Student: What are we starting from, and how does it sit?

The target, a DUF7253 domain-containing protein from unclassified Caudoviricetes: MRYIGEIGFAETRETSPGIWQEVITPRRYRGTVRTASRRYNDGDYVNGSLKTNAVISIVGDDYAFKYLFAIRWCMWMNTLWTVAYVDVKRPRIELTLGDRYNVQNGG

The starting nanobody: QVQLVESGGGLVQPGGSLRLSCAASRSISNVYYVGWYRQAPGKERESVASHVDGGGTNYADSVKGRFTISRDNAKNTVYLQMNSLKPEDTAVYYCTTYDRSSGQVSWGQGTQVTVSS

Tutor: Every structure and outcome here is a prediction, with no binding measurements behind it. Numbering runs sequentially along each chain, without an antibody scheme.

The binder lies against the target's strands and nearby loops. Its Tyr33, Ser47 and Ser50 hydrogen-bond to target Glu6, and its Tyr32 to target Trp73. CDR2 covers target Ile24 and Pro26, while CDR3 reaches Asn78, Leu80 and Val103. The binder's framework Glu44 and Glu46 form salt bridges with target arginines.

Student: The first round changes the binder with Tyr32His, Ser50Ala, Arg100Thr and Ser101Asn. What happens?

Tutor: It is far inferior by the score, with no reliable pose. Tyr32 and Ser50 supplied hydrogen bonds, and alanine lacks serine's hydroxyl, but no single change can be blamed. The starting design remains the parent, our best so far.

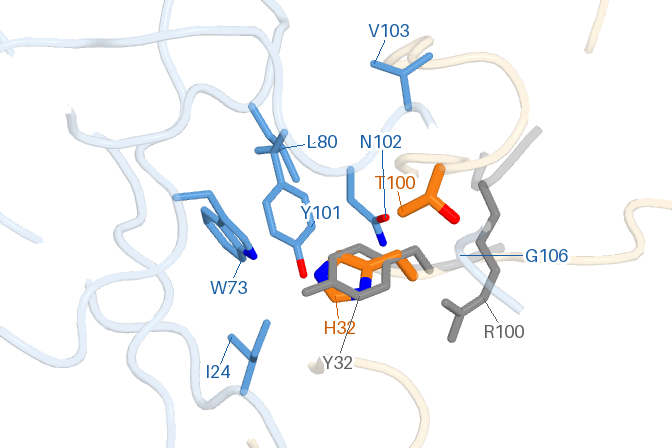
Tyr32His and Arg100Thr near target Trp73, Leu80 and Val103, with old side chains gray, new ones orange and target residues blue. Here and below, any dashes link polar atoms that lie close in one sampled model; the text goes by what most predictions agree on, which may be fewer bonds.

Student: What about Val52Thr, Gly56Ser, Arg100Lys and Ser101Gly?

Tutor: By the score, that is also much inferior, and its placement is uncertain. Binder Val52 rested on target Ile24 and Pro26, so a polar threonine may fit poorly, though the other changes could matter too.

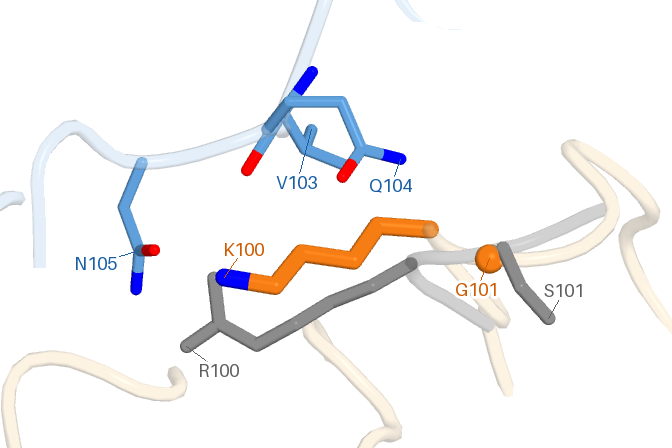
Arg100Lys and Ser101Gly overlaid on the parent's pose, near target Val103, Gln104 and Asn105.

Student: And Val105Leu, in CDR3?

Tutor: This is far superior by the score and becomes the parent. Valine touched only target Asn78. Leucine also reaches Met75 and gains a backbone-to-backbone hydrogen bond with Asn78. Its extra length probably provides hydrophobic contact with the methionine.

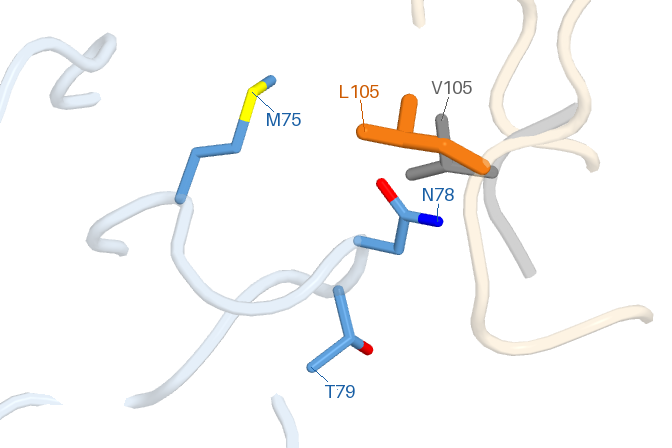
Val105Leu with target Met75, Asn78 and Thr79.

Student: How does Leu105Asp compare?

Tutor: It is inferior by the score, by a wide margin, and no dependable pose emerges. Aspartate is shaped much like leucine, but a charge beside target Met75 is probably costly to bury.

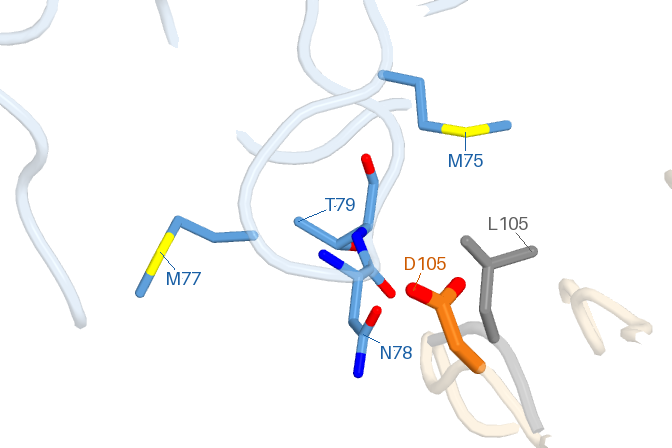
Leu105Asp overlaid on the parent's pose, near target Met75, Met77 and Asn78.

Student: And Leu105Tyr?

Tutor: Tyrosine proves greatly inferior by the score. Leucine's contacts with target Met75 and Asn78 give way to an uncertain placement, so we cannot see what the ring or its hydroxyl does. Leucine stays.

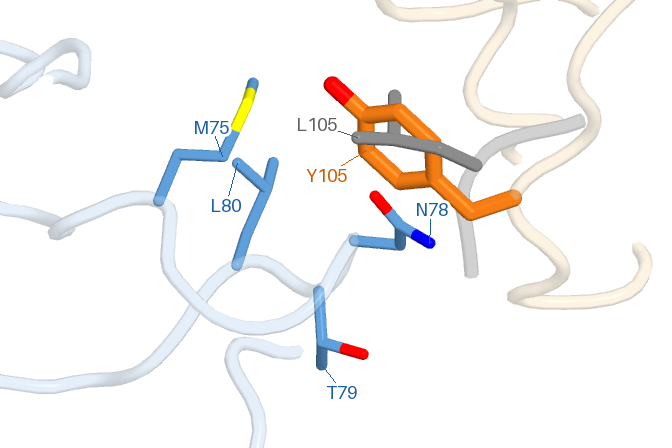
Leu105Tyr with target Met75, Asn78, Thr79 and Leu80.

Student: Next come Tyr32His, Gly55Arg, Asn58Gly and Tyr98Ile.

Tutor: The set is far inferior by the score and cannot be placed with confidence. It replaces side chains that met target Trp73, Pro26 and Leu80, and adds bulk at a glycine skimming Val23 and Ile24. Any of these might contribute.

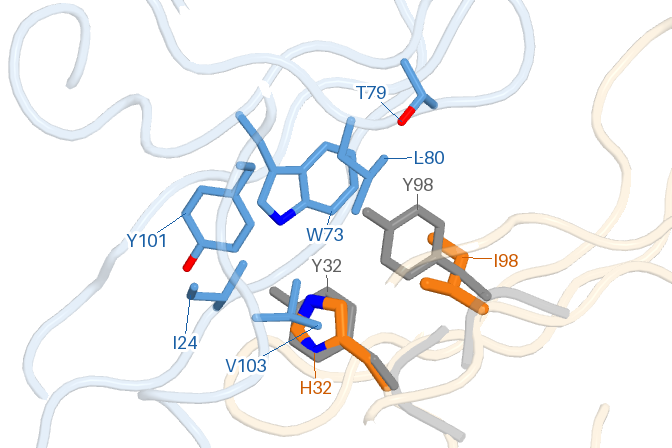
Tyr32His and Tyr98Ile overlaid on the parent's pose, near target Trp73, Thr79, Leu80 and Val103.

Student: What does Ser102Lys do?

Tutor: It is about level by the score, so the parent stands. Serine only grazed target Arg100, and lysine finds no lasting partner, which suggests this side chain matters little to the interface.

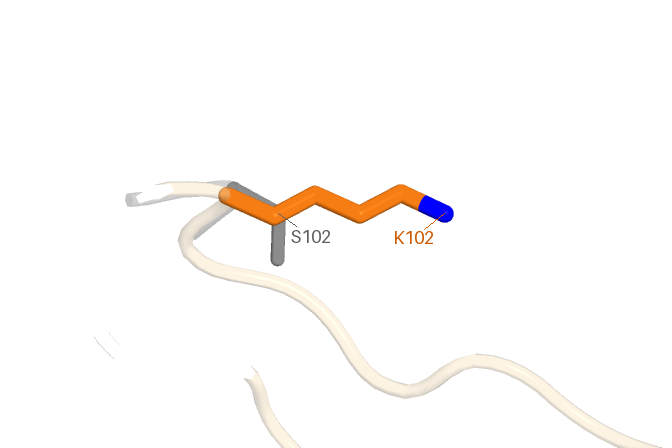
Ser102Lys, with no target residue near enough to draw.

Student: How about Tyr32Phe, Asn58Ile, Tyr98Ala and Leu105Tyr?

Tutor: The result is heavily inferior by the score, without a trustworthy pose. Phenylalanine lacks the hydroxyl for bonding to target Trp73, but Leu105Tyr did similar damage alone, so we learn little about the other changes.

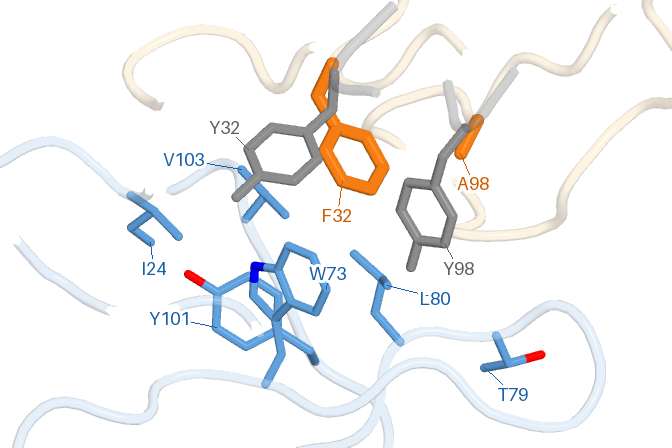
Tyr32Phe and Tyr98Ala near target Trp73, Thr79, Leu80 and Val103.

Student: What of Tyr33Trp, in CDR1?

Tutor: By the score it is far inferior. Yet tryptophan, like tyrosine, hydrogen-bonds to target Glu6 and lies against Trp73 and Met75. Binder Glu44 trades contact with target Ile4 for a salt bridge to Arg30. These contacts do not explain so large a drop.

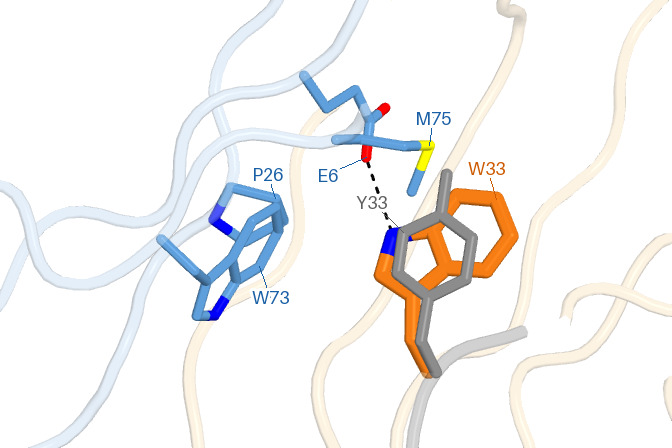
Tyr33Trp with target Glu6, Pro26, Trp73 and Met75.

Student: And Gly56Ser by itself?

Tutor: That is plainly inferior by the score. Serine keeps glycine's backbone bond with target Ile24 and adds hydrogen bonds to Arg13 and Thr25, so the contacts leave the loss unexplained. Perhaps the loop needs glycine's conformational freedom.

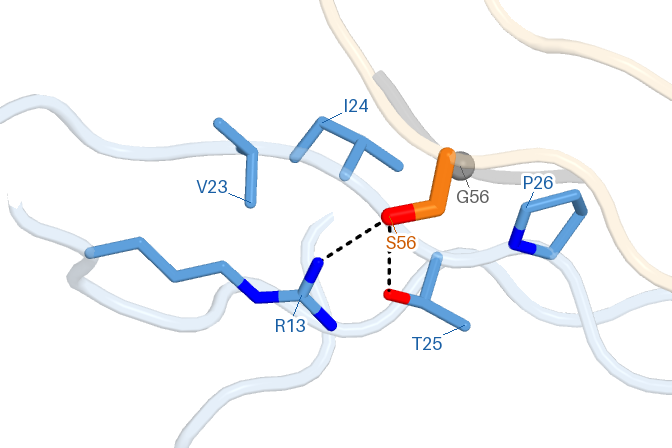
Gly56Ser with target Arg13, Ile24 and Thr25.

Student: Now Gly54Trp, Gly55Tyr, Gly103Glu and Gln104Tyr?

Tutor: Together they are much inferior by the score, and the pose is unresolved. Binder Gly54 and Gly55 just brushed target Val23, while its Gly103 made backbone bonds to target Thr79 and Arg100. Crowding is plausible, but cannot be pinned on one change.

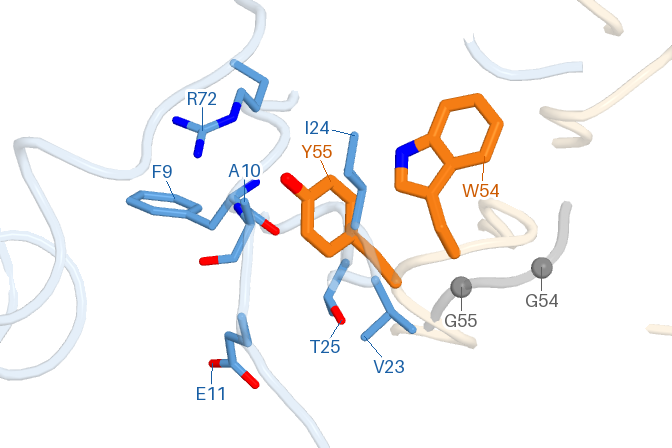
Gly55Tyr and Gly54Trp overlaid on the parent's pose, near target Val23, Ile24 and Thr25.

Student: How does Leu105Ile fare?

Tutor: It comes out far inferior by the score. Isoleucine keeps leucine's contacts with target Met75 and Asn78, although binder Tyr33 loses touch with target Trp73. Like valine, it branches right beside the backbone, a shape that may suit this spot poorly.

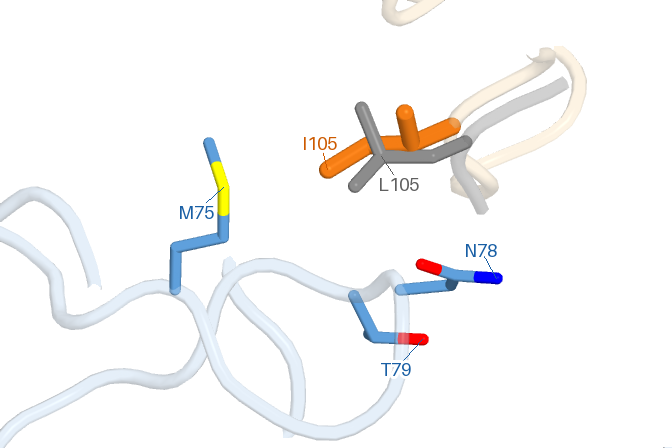
Leu105Ile with target Met75, Asn78 and Thr79.

Student: And Leu105Phe?

Tutor: The two are roughly tied by the score, and leucine is retained. Phenylalanine preserves the contacts with target Met75 and Asn78 and extends to Thr79 and Leu80. Since a ring is tolerated, tyrosine's trouble probably lies in its hydroxyl.

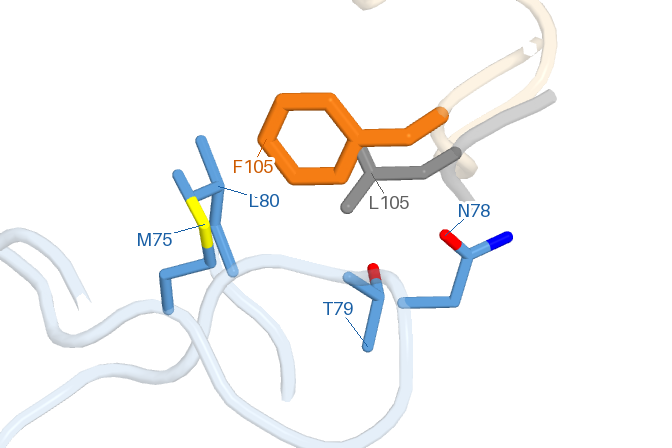
Leu105Phe with target Met75, Asn78, Thr79 and Leu80.

Student: What follows from Tyr33Phe?

Tutor: A design far inferior by the score. The hydrogen bond to target Glu6 disappears and the binder shifts, leaving the ring on Pro26 instead of Trp73 and Met75. Binder Ser47 loses its bond to Glu6 too. The hydroxyl seems to anchor the pose, though tryptophan showed that a donor alone is not enough.

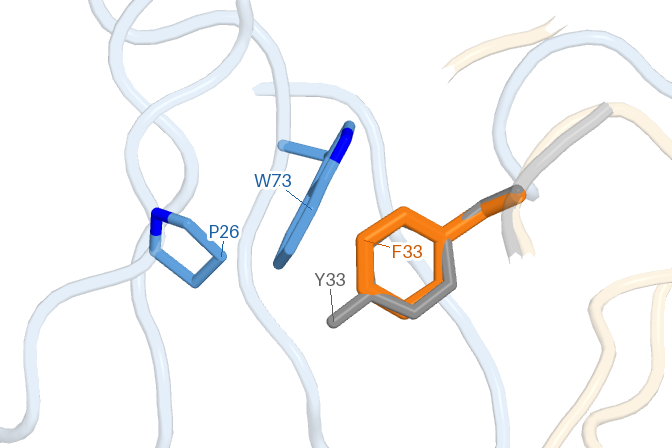
Tyr33Phe near target Pro26 and Trp73, with the parent overlaid on the new pose.

Student: What about Ile28Leu, Asn58Trp, Tyr98Ala and Gly103Tyr?

Tutor: This combination is clearly superior by the score and becomes the parent. Binder Trp58 spreads across target Pro26, Arg27 and Arg28, where asparagine met only Pro26. Binder Tyr103 replaces glycine's backbone bonds with one to target Leu80, lies against Leu80, Tyr101, Asn102 and Val103, and hydrogen-bonds to Val103's backbone.

Binder Ala98 gives up tyrosine's contacts with target Thr79, Leu80 and Val103, possibly making room for the new ring. Binder position 28 has no steady contact either way. The credit belongs to the set as a whole.

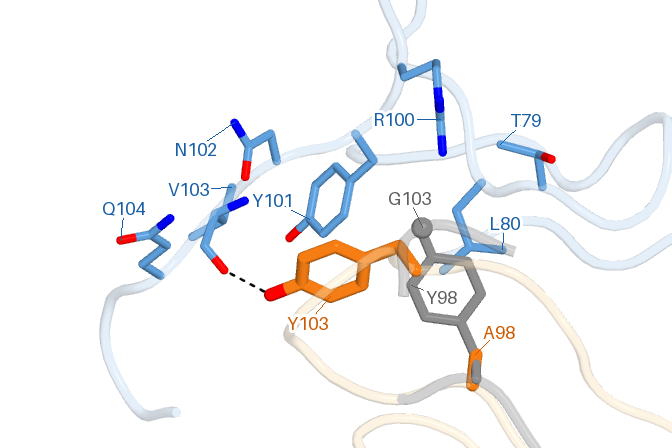
Gly103Tyr and Tyr98Ala with target Leu80, Tyr101, Asn102 and Val103.

Student: And Gly55Ile on that parent?

Tutor: It is sharply inferior by the score. Isoleucine presses on target Glu22, Val23 and Ile24, where glycine scarcely made contact, but the binder moves and its Tyr32 leaves target Trp73 and Leu80. The added bulk appears to displace it.

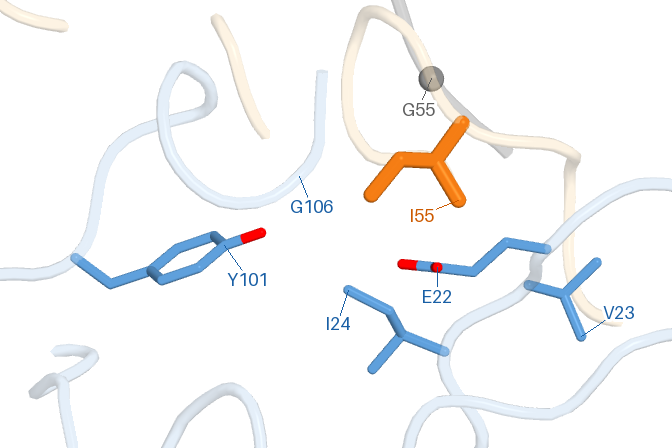
Gly55Ile near target Glu22, Val23 and Ile24, with the parent overlaid on the new pose.

Student: What does Val52Ala do?

Tutor: By the score, it is far inferior. Alanine still touches target Ile24 but loses Pro26. The pose shifts, breaking the bonds from binder Tyr32 to target Trp73 and from binder Tyr33 to target Glu6. Valine probably braces CDR2 in place.

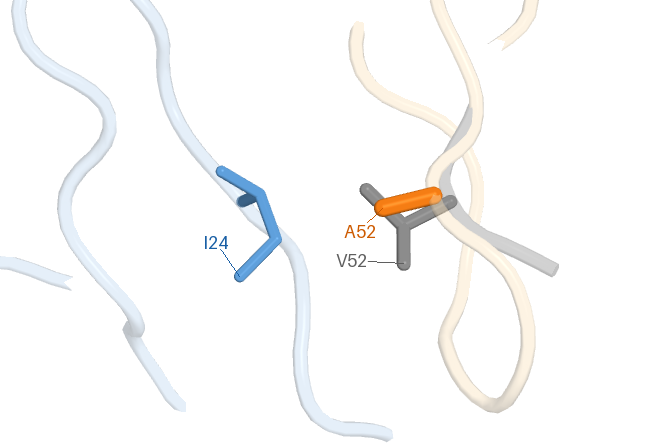
Val52Ala near target Ile24, with the parent overlaid on the new pose.

Student: Which design is best overall?

Tutor: The one carrying Ile28Leu, Asn58Trp, Tyr98Ala, Gly103Tyr and Val105Leu. It is far superior to the start by the score, and its interface is predicted with confidence.

Its sequence: QVQLVESGGGLVQPGGSLRLSCAASRSLSNVYYVGWYRQAPGKERESVASHVDGGGTWYADSVKGRFTISRDNAKNTVYLQMNSLKPEDTAVYYCTTADRSSYQLSWGQGTQVTVSS

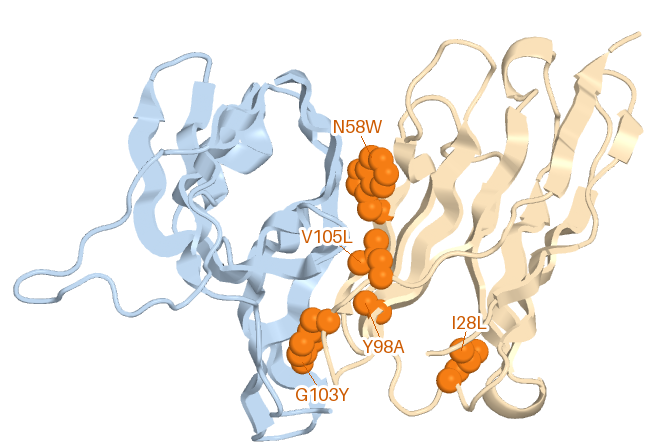
The final complex, with the target pale blue, the binder pale orange and side chains that differ from the start as orange spheres.

Student: So what does this target want from a binder?

Tutor: The predictions favor Tyr33 on the binder, bonding to target Glu6 alongside Ser47 and Ser50, and valine at binder position 52 against target Ile24 and Pro26. At binder position 105, they favor a nonpolar side chain that reaches target Met75 without branching beside the backbone: leucine or phenylalanine.

The best design also keeps Tyr32 on target Trp73 and framework glutamates against target arginines. Its aromatic Trp58 and Tyr103 cover broad patches, though their support comes only as a package with Ala98 and Leu28.

The predictions argue against replacing the binder's Tyr33, shrinking its Val52, putting polar groups at its position 105, or adding side chains to its Gly55 and Gly56. Extra contacts alone are no reason to expect tighter binding.